User: The target is steroid Delta-isomerase: MPTSADMKAVMTRYAALVSAGDAEAVVALYADNATIEDPVGAPIQSGREAIVKFYQGACASGVKIKVLSGPYGSFGNSAAMTAEVLVDVPGQGPTRIELIEVMEFDAQGKISAMRAYWAQEDMKPA
The starting nanobody, numbered sequentially like the target, is: QVQLQESGGGLEQPGGSLRLSCATSGVTSLITALGWYRQAPGKQRELVATFSMYEGKNYADFVEGRFTISRDNAKNTVYLQMNGLRPEDTAVYYCHAEVLRRGSSSYENYWGQGTQVTVSS

Modelled complex:
Amino acid sequence: MPTSADMKAVMTRYAALVSAGDAEAVVALYADNATIEDPVGAPIQSGREAIVKFYQGACASGVKIKVLSGPYGSFGNSAAMTAEVLVDVPGQGPTRIELIEVMEFDAQGKISAMRAYWAQEDMKPA
Amino acid sequence: QVQLQESGGGLEQPGGSLRLSCATSGVTSLITALGWYRQAPGKQRELVATFSMYEGKNYADFVEGRFTISRDNAKNTVYLQMNGLRPEDTAVYYCHAEVLRRGSSSYENYWGQGTQVTVSS
């Protein structure tokens, strides 16, 4: 099981790697059967192929992630942070979203689930 | 309720160009992808180009760099610039939106009426 510090370090590295556009390195942080729910309430993306597509798209679109607070660890296998995400939304254009990102980790310290909490009212022009 | 209106289709010569437009309106939900599909008579509808917040820009292999998807945020319009047209590009081109509605656990798909592109042989 990863330590609380290990989980925090993965989340910090995740934000940096996405912002650097290194999709391959981001995907390597994930377990093969992991899930992404972004935003929470959207259809769940599951498995390696979906995760690869997700981060290739994010990096190709120039998504940037700035950690606003945390990461925060736990006594369990989960950690969270608040972040500002810059993303290009098809119907709106360049957008800034302040959100909470929560990750669960497997016994090998890989991300097993990522959930991002944000809704339409959290989207602001960038 | 998202509404999609295509324009810009027509008749063109091989090697010619057309620019398709798709105006979006009635946006009360999150549009997660916008793009273009096409359907030739007797064929299945197939992806041409999309712009997705989850996957970025994606082009079908047959596009071979000839088409470009772009957007004008001020006009709420997505474009498909079609260059190097070939007779096999003849089809009805549909604008497509993928939408996430609050309270739904699945994406909803919206389609325009289609615009005919005909490339003479």

Advisor: All structures and binding effects here are computed predictions, not measurements.

User: The first trial is L30E+T32S+S106N+Y107W. Binder L30 in CDR1 rests against target W118 and M123, and T32 grazes target P90. In CDR3, S106 grazes target P43 and Y107 packs against it. Are these swaps expected to enhance or reduce affinity?

Advisor: They are expected to reduce it sharply, and no reliable binding mode emerges. Placing a charge against hydrophobic target W118 and M123 is a plausible cause, though no swap is isolated.

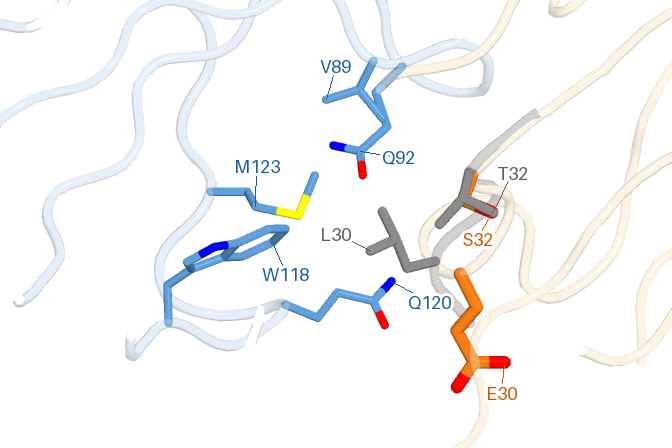
L30E+T32S overlaid on the parent's pose near target W118 and M123, with old side chains gray, new ones orange and target residues blue. The close-ups each come from a single predicted structure, whose polar contacts are dashed; a bond that most other predictions lack is treated as absent in the text.

User: Binder I31 contacts target G91, M53 in CDR2 meets target P90 and W118, Y54 meets target F54, and L100 meets target P39 and A42. How does I31T+M53I+Y54A+L100W affect the favourability of binding?

Advisor: Predicted favourability falls steeply, and the binder cannot be placed with confidence. Reshaping so many contacting side chains probably spoils the fit.

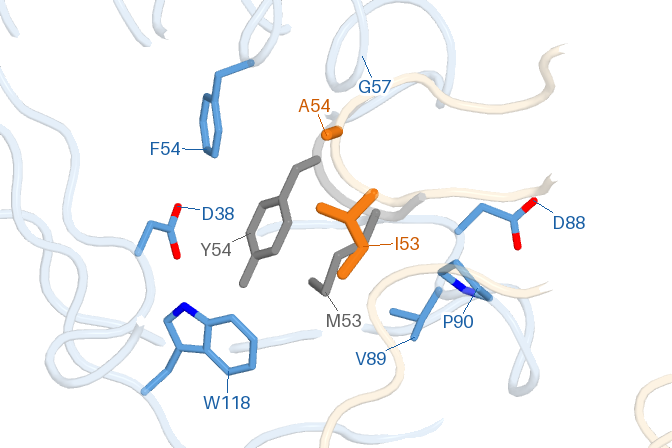
M53I+Y54A near target F54, P90 and W118.

User: Binder E55 lies against target K53. In CDR3, R102 has no stable contact, while S104 and S105 brush target G41 and P43 respectively. Does the nanobody bind better with E55A+R102E+S104K+S105N?

Advisor: Yes, predicted binding is better, and this becomes the parent. Binder A55 skims target K53 and G57, K104 and N105 make only glancing contacts, and E102 sits near the like-charged target E121. These contacts do not explain the gain.

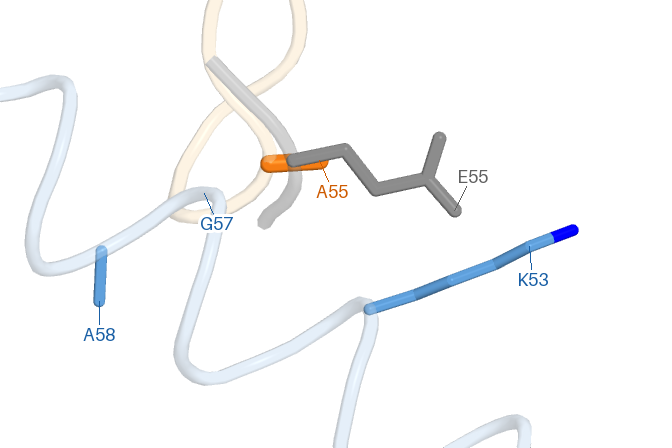
E55A near target K53, G57 and A58.

User: Binder M53 now nestles against target V87, V89, P90 and W118. Would M53L be preferred over the parent?

Advisor: No, neither is predicted to bind better, so the parent stays. L53 keeps only target P90, which binder L34 stops packing against. Leucine's similar bulk and hydrophobicity may make it an adequate substitute.

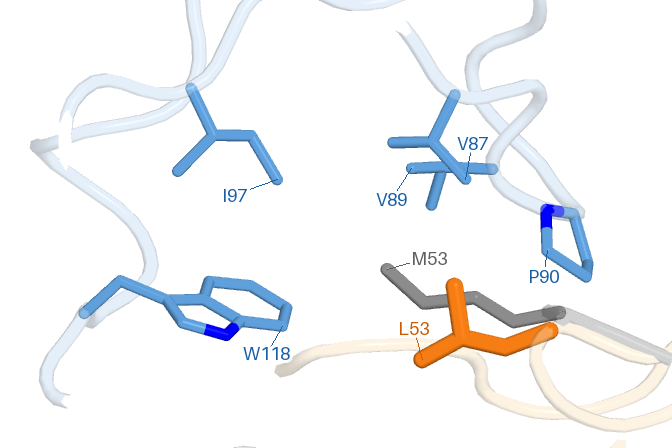
M53L near target V87, V89, P90 and W118.

User: Binder S52 grazes target P90, and L100 covers target P39 and A42. Is S52A+L100S expected to enhance or reduce affinity?

Advisor: It is expected to reduce it. A52 still grazes target P90, but S100 only brushes target A42. Lost hydrophobic packing at binder position 100 is the likelier cause.

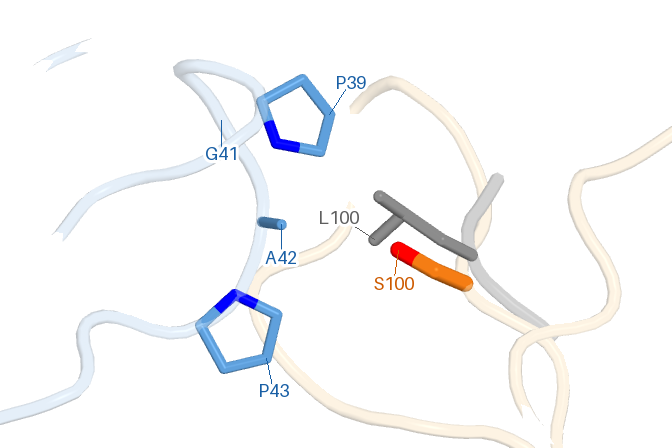
L100S near target P39 and A42.

User: How is the favourability of binding affected by S52K alone, at that light contact with target P90?

Advisor: It is predicted to rise, so K52 is carried forward. The lysine still only skims target P90, while binder Y54 gains packing against target D38. The benefit may be indirect, through a shift in CDR2.

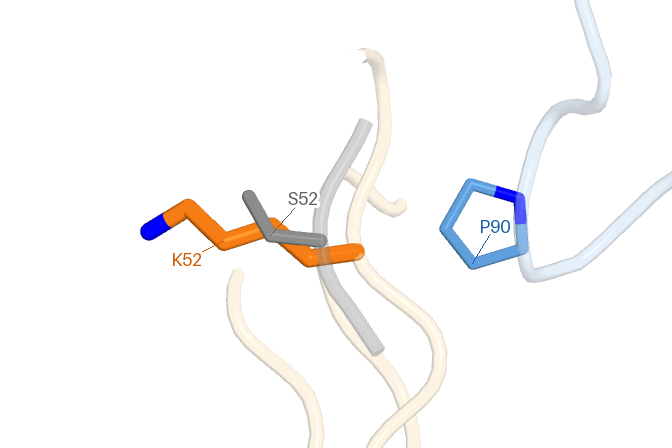
S52K beside target P90.

User: Does the nanobody bind better with M53V, replacing the methionine against target V87, V89, P90 and W118?

Advisor: No, modelled binding is worse. V53 retains target V89 and P90 but loses V87 and W118. Since leucine loses contacts without penalty, valine's shorter, beta-branched shape may be the problem.

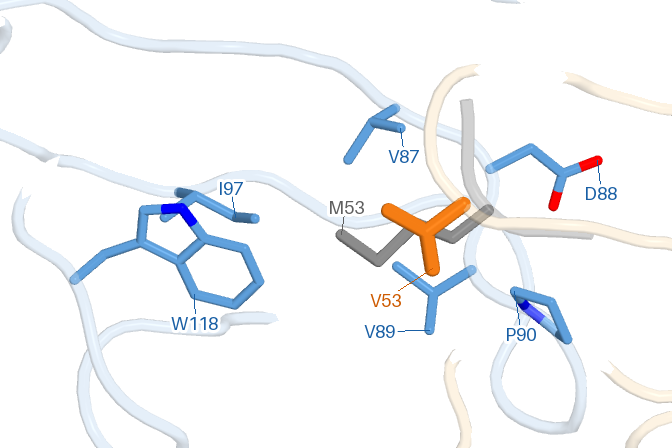
M53V near target V87, V89, P90 and W118.

User: Binder L34 leans on target P90, and M53 occupies the same hydrophobic patch as before. Would L34R+M53L be preferred over the parent?

Advisor: Yes, it is predicted to bind better and becomes the parent. R34 still meets target P90, and L53 contacts target V89, P90 and W118. Binder N73 gains target Q92, while Y54 loses target V63. M53L's earlier neutrality points toward L34R, although that comparison involves a different parent.

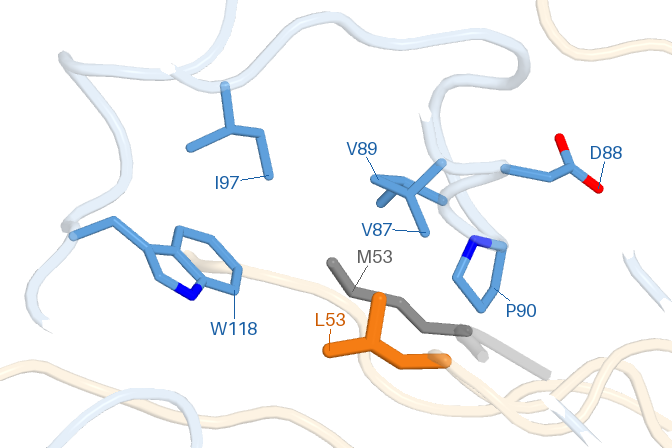
M53L among target V87, V89, P90 and W118.

User: Binder S106 lightly touches target P43. Is S106T expected to enhance or reduce affinity?

Advisor: It is expected to do neither, and S106 stays. Threonine touches target P43 just as lightly, so its extra methyl probably adds little.

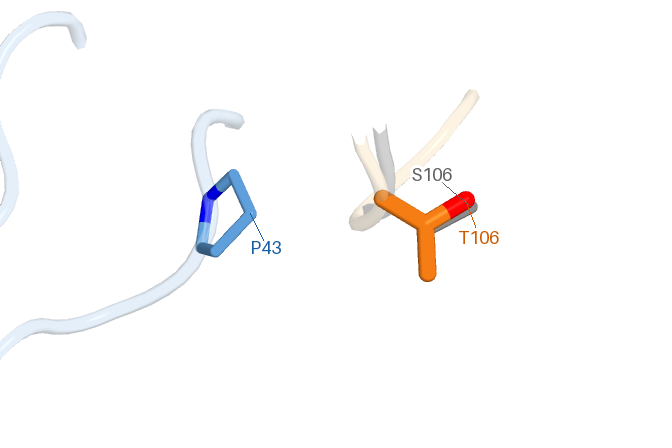
S106T beside target P43.

User: Binder L30 contacts target W118 and M123, and its backbone hydrogen-bonds to target Q120. Binder L53 rests on target V89, P90 and W118. How does L30S+L53D affect the favourability of binding?

Advisor: Computed favourability drops greatly, leaving no dependable pose. A small polar residue and a carboxylate probably suit these hydrophobic surfaces poorly.

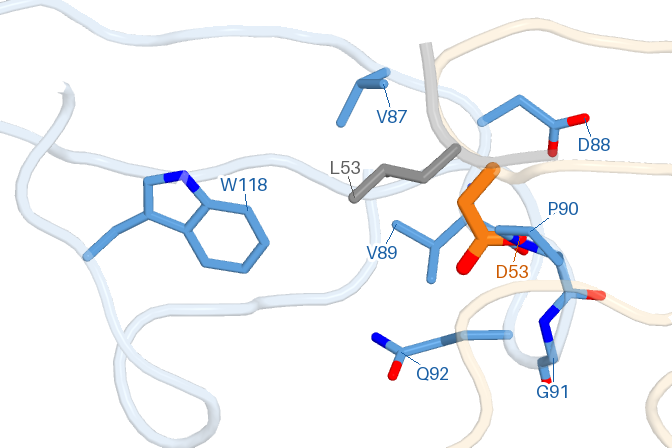
L53D overlaid on the parent's pose near target V89, P90 and W118.

User: Binder I31 contacts target G91. Binder Y54 packs against target D38, F54 and V87, hydrogen-bonds to D38, and shares a backbone hydrogen bond with target A58. Does the nanobody bind better with I31V+Y54L?

Advisor: No, predicted binding is far worse. V31 only brushes target V89 and P90. L54 loses target D38 but keeps the other contacts, and binder R71 loses its hydrogen bond to target P90's backbone. Any of these losses could contribute.

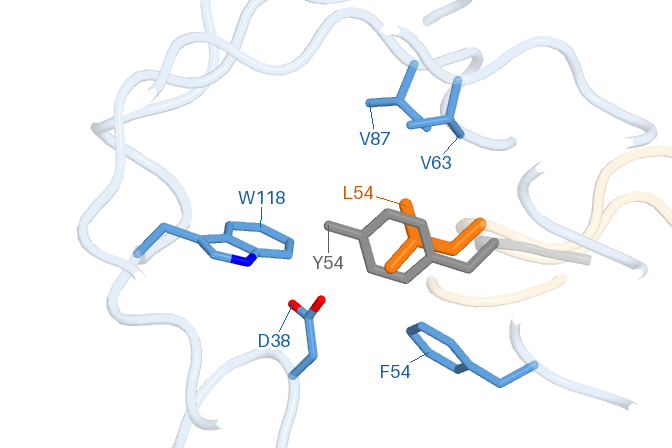
Y54L near target D38, F54 and V87.

User: Binder A33 skims target P90, while L53 lies against target V89, P90 and W118. Would A33W+L53E be preferred over the parent?

Advisor: No, the parent is predicted to bind far better, and the variant has no convincing placement. Burying glutamate may be costly, and tryptophan may crowd target P90.

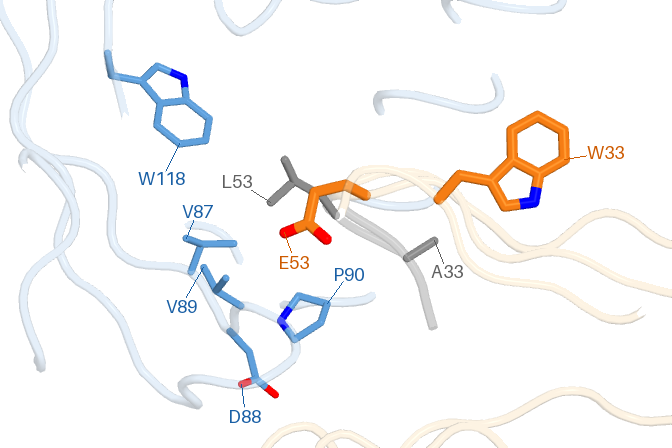
A33W+L53E overlaid on the parent's pose near target V89, P90 and W118.

User: Binder L30 meets target W118, Q120 and M123, and Y54 meets target D38, F54, A58 and V87. Binder L100 covers target P39 and A42, and N105 brushes target G41 and P43. Is L30F+Y54F+L100V+N105D expected to enhance or reduce affinity?

Advisor: It is expected to reduce it severely, with no trustworthy pose. Resizing both leucines and removing the hydroxyl that can bond to target D38 may contribute, but the effects cannot be separated.

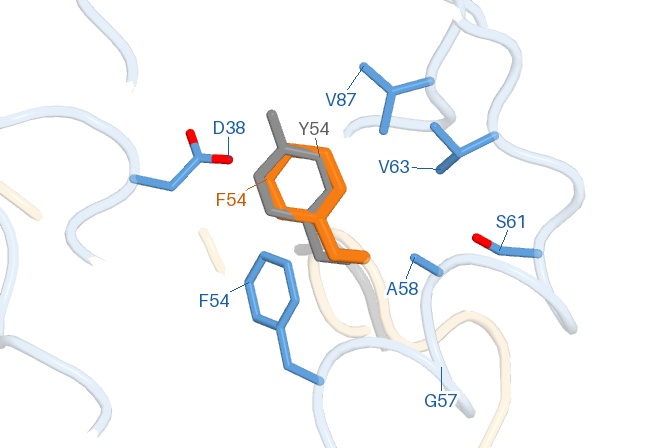
Y54F near target D38, F54, A58 and V87.

User: Binder Y54 has those same contacts, and N58 has no lasting target partner. How does Y54G+N58I affect the favourability of binding?

Advisor: It goes up in the prediction, making this the parent. G54 forms backbone-to-backbone hydrogen bonds with target A58 and D88, and its backbone also bonds to target S61. Binder I58 has no stable contact. Glycine may let the loop approach closely enough to repay losing the ring, though neither swap is tested alone.

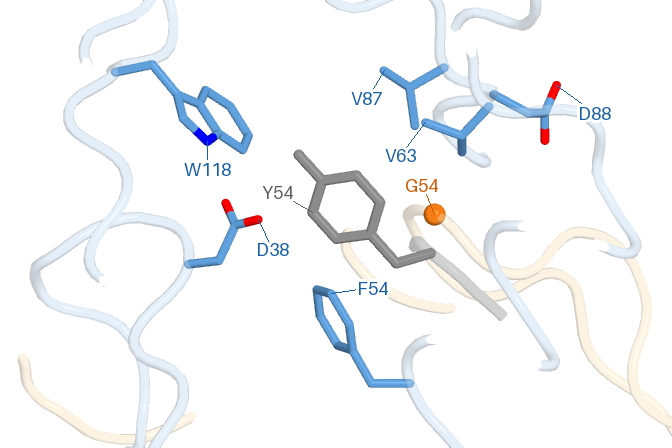
Y54G near target D38, F54, V87 and D88.

User: Binder I31 now grazes target V89 and P90, and S106 grazes target P43. Does the nanobody bind better with I31W+S106W?

Advisor: No, predicted binding is worse. Binder W31 and R34 gain packing against target G91 and P90 respectively, and W106 still only grazes target P43. Binder L30 loses its backbone hydrogen bond to target Q120, so added bulk may displace CDR1.

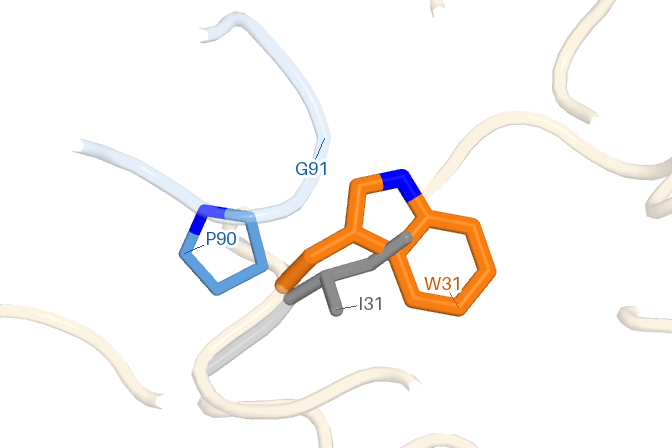
I31W near target P90 and G91.

User: Which design is best overall?

Advisor: The one carrying L34R+S52K+M53L+Y54G+E55A+N58I+R102E+S104K+S105N, which has a confidently modelled interface and is predicted to bind far better than the start: QVQLQESGGGLEQPGGSLRLSCATSGVTSLITARGWYRQAPGKQRELVATFKLGAGKIYADFVEGRFTISRDNAKNTVYLQMNGLRPEDTAVYYCHAEVLREGKNSYENYWGQGTQVTVSS

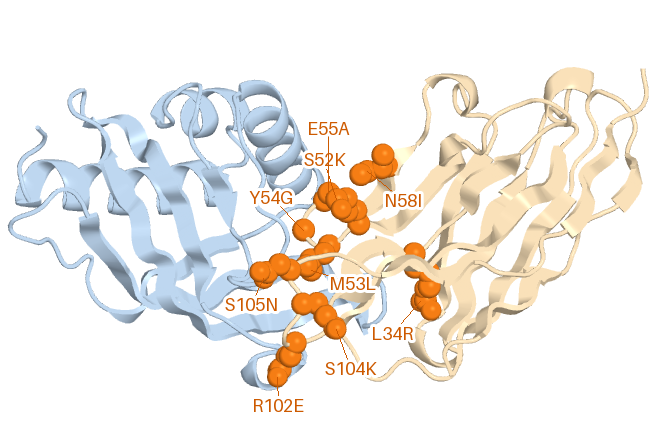
The final complex, with the target pale blue, the binder pale orange and side chains that differ from the start as orange spheres.

User: What does this target want from a binder?

Advisor: The predictions favour medium-sized hydrophobic side chains: binder L30 against target W118 and M123, leucine or methionine at 53 against target V89, P90 and W118, and L100 against target P39 and A42. The binder's aromatic F51 and Y107 cover target P90 and P43 respectively.

They also favour glycine at binder position 54, tested with I58, whose backbone bonds to target A58, S61 and D88. Binder R71, never swapped, adds a salt bridge to target D88. Lysine is favoured at binder position 52, while R34, A55 and the retained CDR3 swaps are supported only in combinations.

The predictions argue against valine at binder position 53. From combined swaps, they also suggest avoiding acidic residues at 30 or 53, serine at 30 or 100, and tryptophan at 31 or 33.